Reading a minibinder's interface with GemA

The target is regulatory protein GemA from Planctomycetota, possibly a single domain of it: MKNESRAGLNQKQIRLLQMAVRGAGLRGKGFDGRYRLLLAQYKTPAGHNATSCKQLNNSQLTDVLAICESLGWRYPGRPANYFRKKLAETIYGDGSASFAQQWAIGKLAEDLGWGDTQLAGFLRSQTDDEVSYVAALSPSQAHGVIEALKNMFGRAAGKKFKNLKEIQADMEVSRGKETCQVG

The starting design is a 65-residue minibinder with three helices: SRSPAERVRRFIDALAEAAKGNPDDKAFVIDFAEQLLKAVPDDDEDNRENIEELKELIEKVRSSN

A model of the two together, with the target as the first chain:
């Protein structure tokens, strides 16, 4: 029976999480604001931002621990990237697309107006049906996906763009034509 | 669901917003962004714009308040 569908962590997991967030500087004597902001990045099954680590599941725990490693925390006796590798090898060059690549893909898909279903289908088309999630792309696959998305965006806008900066600049000009302030 | 990289991005943005008016939190955010920059290869075109975004975040936090 898989624990990933359960709400709540056991006591050993809670102690590990608290060790990590303290070691990462997210909470300490008299402060926990950074810790509360981290928890808020995770949704409970009811769709609310988490306010207690007890509301996290095993996958979210691993994600929190990986973030703590990025902040300089290290689980004693383990490599500095132990939990990042455990998080399905999708962070910081563990054989998966880099942060920058994942970031760019998400941004381009959002700018094209795509939802998750459209992006998943596109990823399959670009990887011979082997990959449907951004975090599972290899760095080579992610590079190809980024170039393909730039080309699709260019066709949709009737232009050919060289890089993300040109795409973003074109979007700003389009918003500016309305004469109203954009937020 | 949201990728790990997107979650880190949202987290550091939230930290930066909350750091306004608090020198200790500003220092924390700048250090975090600098650690992220060290982890990202700077020779890949795909990385360049995110590197620039992180550098802009650092300058914005330094110049705020």
């Amino acid at each position: 029976m898989k624990n990933e569908s359960r709400a709540g962590l056991n006591q050993k997991q809670i102690r590990l999480l608290q060790m990590a967030v303290r070691g990462a500087g997210l909470r300490g004597k008299g402060f926990d604001g950074r810790y509360r902001l981290l928890l808020a990045q995770y949704k409970t099954p009811a769709g609310h931002n988490a306010t207690s680590c007890k509301q996290l599941n095993n996958s979210q725990l691993t994600d929190v621990l990986a973030i703590c490693e990025s902040l300089g925390w290290r689980y004693p006796g383990r490599p500095a990237n132990y939990f990042r590798k455990k998080l399905a090898e999708t962070i910081y060059g563990d054989g998966s697309a880099s942060f920058a690549q994942q970031w760019a893909i998400g941004k381009l898909a959002e700018d094209l107006g795509w939802g998750d279903t459209q992006l998943a289908g596109f990823l399959r088309s670009q990887t011979d049906d082997e990959v449907s999630y951004v975090a599972a792309l290899s760095p080579s696959q992610a590079h190809g996906v980024i170039e393909a998305l730039k080309n699709m965006f260019g066709r949709a806008a009737g232009k050919k763009f060289k890089n993300l900066k040109e795409i973003q600049a074109d979007m700003e000009v389009s918003r500016g034509k309305e004469t109203c302030q954009v937020g | 669901s949201r990728s790990p990289a997107e979650r880190v991005r949202r987290f550091i943005d939230a930290l930066a917003e909350a750091a306004k008016g608090n020198p200790d939190d500003k220092a924390f955010v700048i250090d975090f962004a600098e650690q992220l920059l060290k982890a990202v290869p700077d020779d890949d075109e795909d990385n360049r714009e995110n590197i620039e975004e992180l550098k802009e975040l650092i300058e914005k936090v330094r110049s705020s308040n």

The site is mostly helical. The binder's first two helices lie against a stretch that includes target L26, R34, L37, I67 and L71, while its first and third meet target F99, A100 and W103. All structures and outcomes here are computed, with effects on binding inferred from modelled complexes rather than measured. Each variant is made from the running best, initially the starting design, and compared with it. Changes always name binder residues.

What happens with F28I, in the second helix?

Prediction: The variant ranks far lower. Binder F28 rests against target G25, L26, R34 and L71, but with isoleucine the model finds no reliable placement for the binder. A shorter, branched side chain probably cannot fill the space the flat ring occupies.

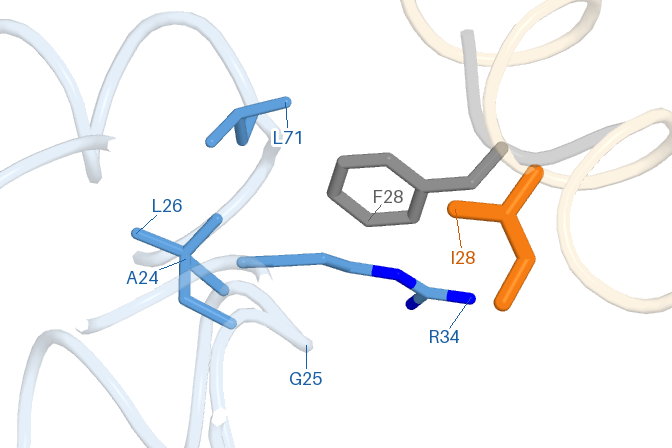
F28I overlaid on the earlier pose near target G25, L26, R34 and L71, with the old side chain gray, the new one orange and target residues blue. Here and below, any dashes link polar atoms that lie close in one sampled model; the text goes by what most predictions agree on, which may be fewer bonds.

How does R7P, in the first helix, fare?

Prediction: It ranks worse. Binder R7 lies against target Q41 and Y42 and forms a salt bridge with D63; proline only touches D63. Binder E53 also loses its hold on target W103. The lost packing may matter, as may proline's tendency to disturb helices.

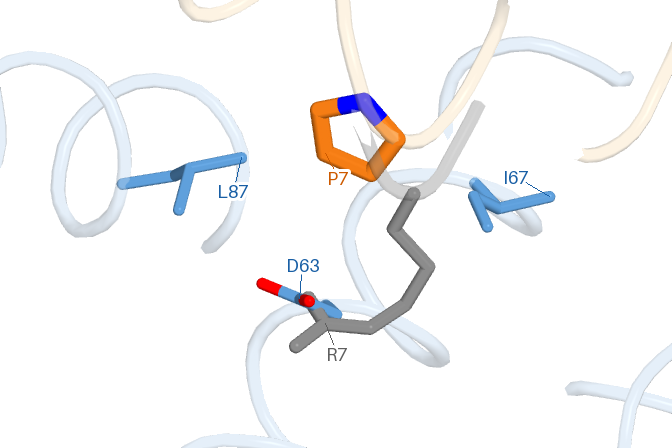
R7P near target D63, I67 and L87, with the old binder overlaid on the new pose.

What does N47I do in the third helix?

Prediction: The modelled interface deteriorates sharply. Binder N47 sits against target A100, whereas isoleucine meets Y92 in a different binding pose. The added hydrophobic group may favor another arrangement over the original fit.

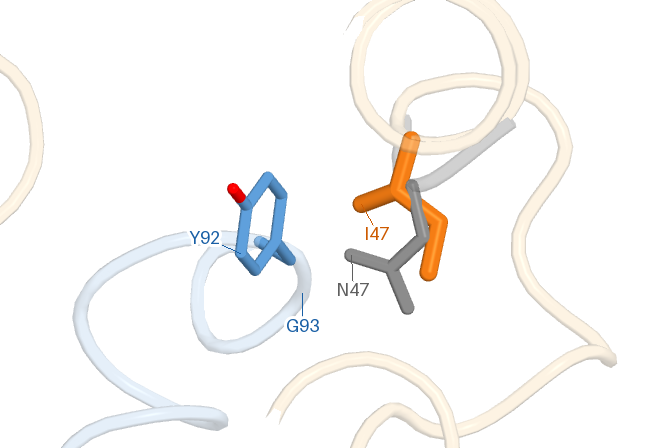
N47I near target Y92 and G93, with the old binder overlaid on the new pose.

What follows from V8I, which adds one carbon in the first helix?

Prediction: The variant is inferior by the score. Binder V8 touches both target I67 and F99, and isoleucine keeps only I67, although binder S3 picks up target A135. The space seems closely matched to valine.

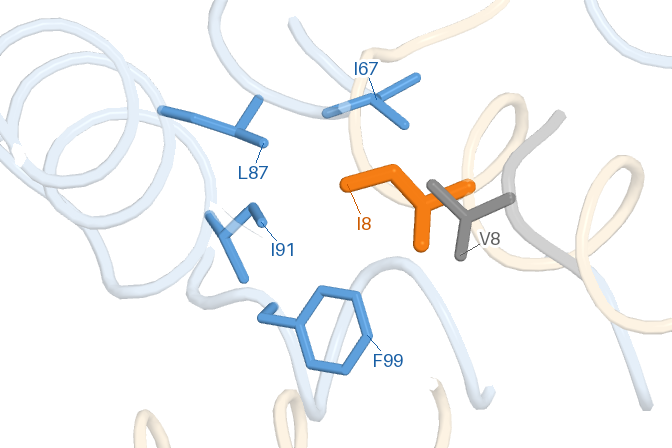
V8I among target I67, L87, I91 and F99.

What about R7E/L36I/E52D, one change in each helix?

Prediction: This ranks much lower, and the model cannot settle on a pose. Glutamate at position 7 would put a negative charge near target D63, the arginine's former partner, so repulsion is plausible. Binder L36 and E52 have no consistent target contacts beforehand, but their changes could affect the fold, and the blame cannot be assigned.

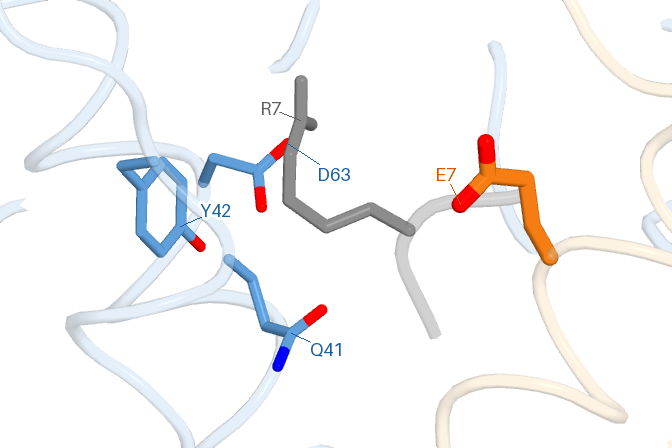
R7E overlaid on the earlier pose near target Q41, Y42 and D63.

How does A5L/A14I/D25R, spanning the first two helices, compare?

Prediction: It is far inferior by the score, with no dependable pose. Binder A5 nestles against target F99 and Q102, A14 grazes L37 and Q41, and D25 forms a salt bridge with R34. Enlarging the alanines could cause crowding, and the new arginine could repel R34, but these effects are not separated.

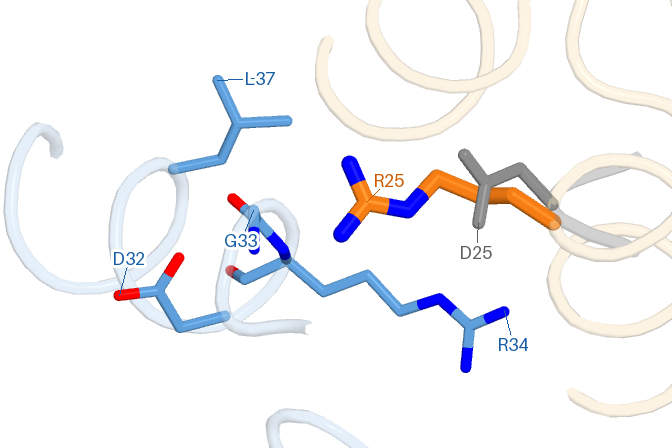
D25R overlaid on the earlier pose near target D32, G33, R34 and L37.

Where does L15Q, in the first helix, leave the design?

Prediction: The design ranks far worse. Binder L15 packs against target R34. Glutamine keeps that contact, adds L37 and hydrogen-bonds to the R34 backbone, but the pose shifts. Binder R10 and F11 gain contacts, while P4 leaves target L87 and R7 stops packing against Q41 and Y42. A nonpolar side chain here apparently helps keep the helix seated.

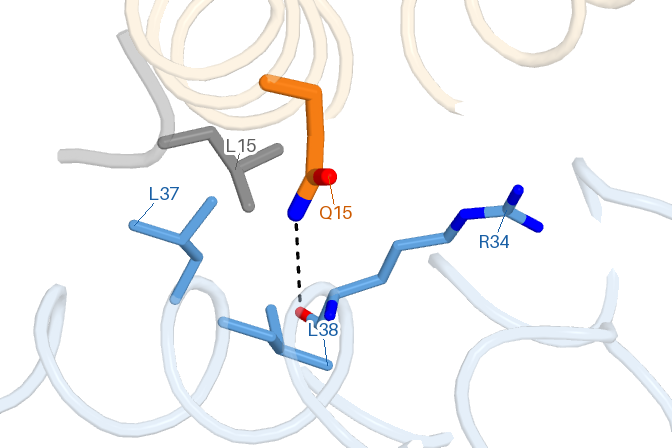
L15Q beside target R34, L37 and L38.

What comes of F28Y, which adds a hydroxyl to the ring?

Prediction: The modelled interface deteriorates greatly. Tyrosine hydrogen-bonds to the backbone of target A24 and retains G25, L26 and R34, but loses L71. Elsewhere, binder D46 gains a salt bridge with target K150 and E53 stops packing against W103. Taken with F28I, this suggests a pocket suited to phenylalanine's particular shape.

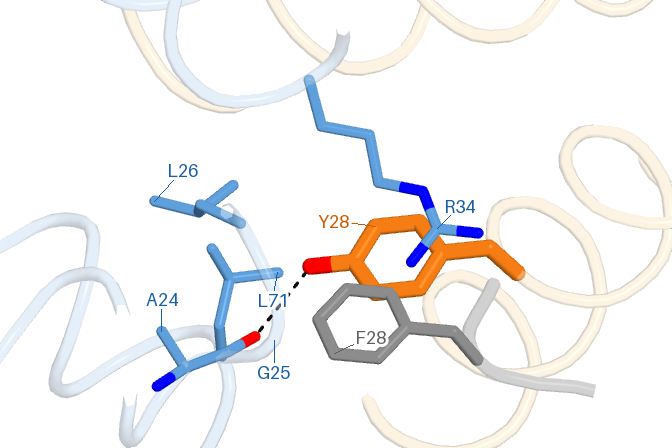
F28Y among target A24, G25, L26, R34 and L71.

What is the effect of A5M, early in the first helix?

Prediction: The variant ranks lower. Methionine gives up alanine's contacts with target F99 and Q102 and merely brushes I91. A small residue probably lets the helix approach closely, which would also fit the variant containing A5L.

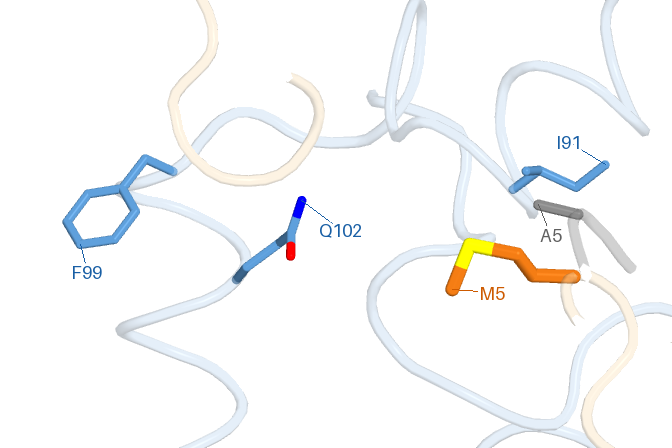
A5M near target I91, F99 and Q102.

And P4F, at the start of that helix?

Prediction: The modelled interface improves, and this becomes the running best. Proline touches only target L87, whereas phenylalanine also reaches A66, I67 and F99. The ring likely covers a hydrophobic patch that proline leaves open. Binder R7 adds a hydrogen bond to the target Q41 backbone and R9 reaches K107, though N47 and E53 lose packing against A100 and W103, respectively.

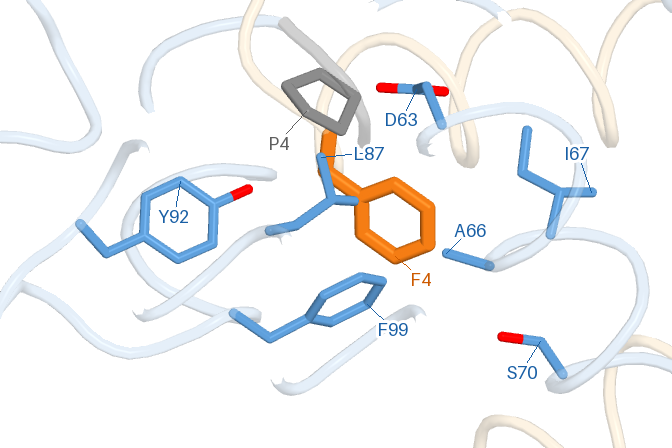
P4F among target D63, A66, I67, S70, L87, Y92 and F99.

With P4F in place, what does A18Y/D31K/N50F do across the three helices?

Prediction: It ranks higher, and all three changes carry forward. Binder A18 only skims target L37, while tyrosine lies against G33 and L37. Binder N50 touches target A100, while phenylalanine spans F99, A100 and W103. Position 31 has no stable target contact before or after. Elsewhere, binder I12 gains target W103 and L36 gains F99, while E56 loses a salt bridge with K165. Broader aromatic packing is a reasonable explanation, but no single change can take the credit.

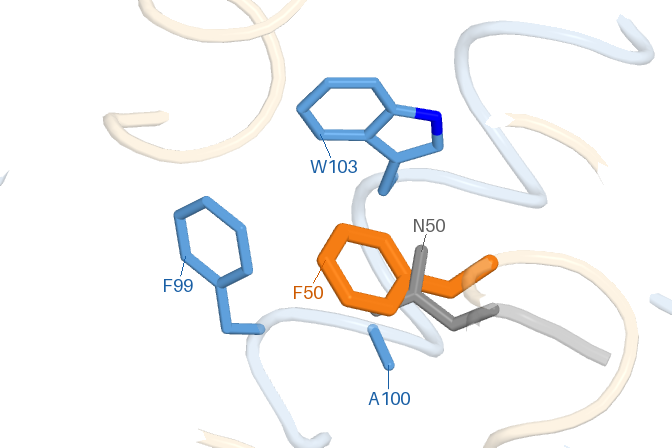
N50F beside target F99, A100 and W103.

How does the first helix respond to I12L?

Prediction: The rank is essentially unchanged, so I12 stays. Both side chains rest on target W103, whose broad ring seems to accept either hydrophobic shape.

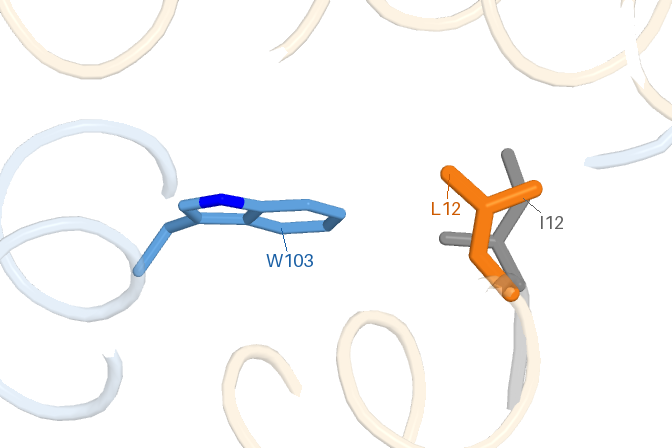
I12L beside target W103.

What happens with R48A, in the third helix?

Prediction: The variant is about level by the score and is not kept. Binder R48 only grazes target K162 and N163, and alanine makes no lasting contact. Binder F32 also loses target S70. The arginine appears to contribute little.

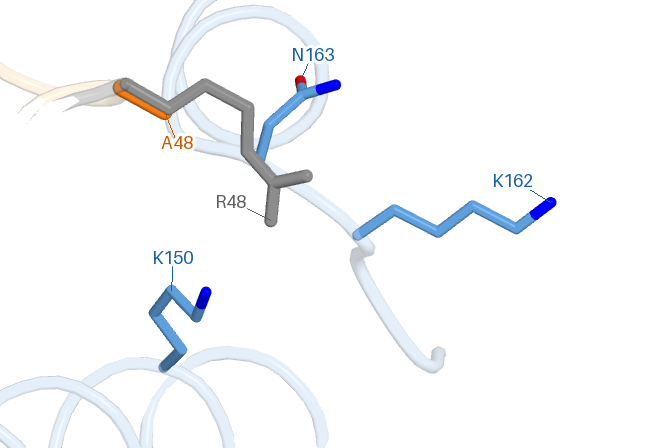
R48A near target K150, K162 and N163.

How does R7I, in the first helix, turn out?

Prediction: It is superior by the score and becomes the running best. Isoleucine gives up the salt bridge with target D63 but, unlike proline, keeps the packing against Q41 and Y42. That packing, on an intact helix, may matter more than charge. Binder R2 also trades a hydrogen bond with target Y133 for one with the Q41 backbone, and an unfavorable pairing of binder E6 with target E110 disappears, so rearrangement may contribute.

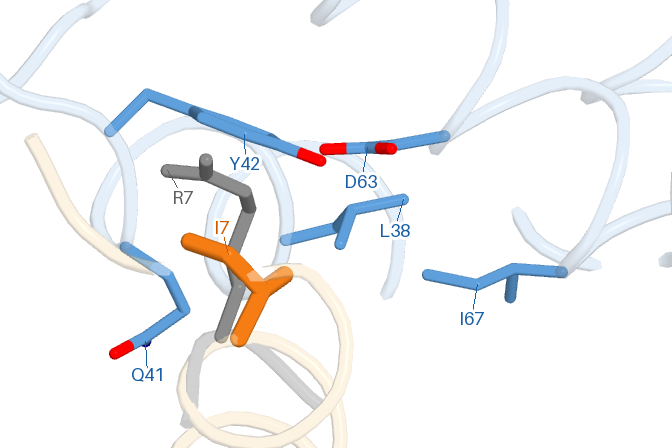
R7I among target L38, Q41, Y42, D63 and I67.

What does S1A do at the binder's N-terminus?

Prediction: It ranks about the same, so S1 remains. Either residue only brushes target Y133, suggesting that the hydroxyl matters little. Binder K31 loses a contact with target L71, without evident cost.

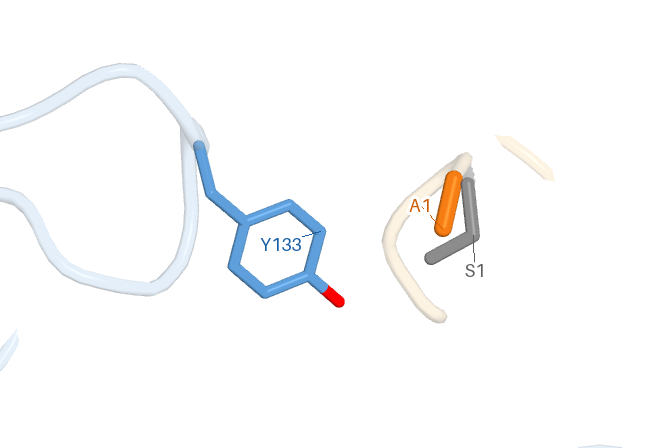
S1A near target Y133.

The overall best design carries P4F/R7I/A18Y/D31K/N50F. It ranks far higher than the start, and its interface is predicted with confidence.

Its sequence is: SRSFAEIVRRFIDALAEYAKGNPDDKAFVIKFAEQLLKAVPDDDEDNREFIEELKELIEKVRSSN

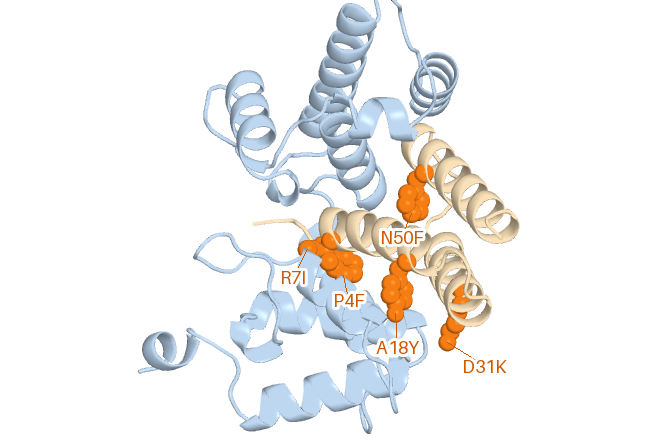
The final complex, with the target pale blue, the binder pale orange and side chains that differ from the start shown as orange spheres.

For this target, the predictions favor closely fitted hydrophobic packing. The first helix carries much of it: phenylalanine at binder position 4 against target A66, I67 and F99, a small alanine at 5, valine at 8, and isoleucine at 7 against target Q41 and Y42. Binder F11 covers target L26, L37 and L38, though it is never varied. Position 12 accepts isoleucine or leucine against target W103. Around target R34, the models favor leucine at binder position 15 and phenylalanine at 28.

Aromatic residues at binder positions 18 and 50 extend the packing to target L37 and to F99, A100 and W103, but are supported only as part of a combined change. The case for keeping binder D25 opposite target R34 likewise rests on a combined change. Positions 1 and 48 appear tolerant.

The predictions argue against extra bulk at binder positions 5 and 8, proline and possibly negative charge at 7, glutamine at 15, isoleucine or tyrosine at 28, and isoleucine at 47. In these models, a new hydrogen bond does not make up for disturbing a good nonpolar fit.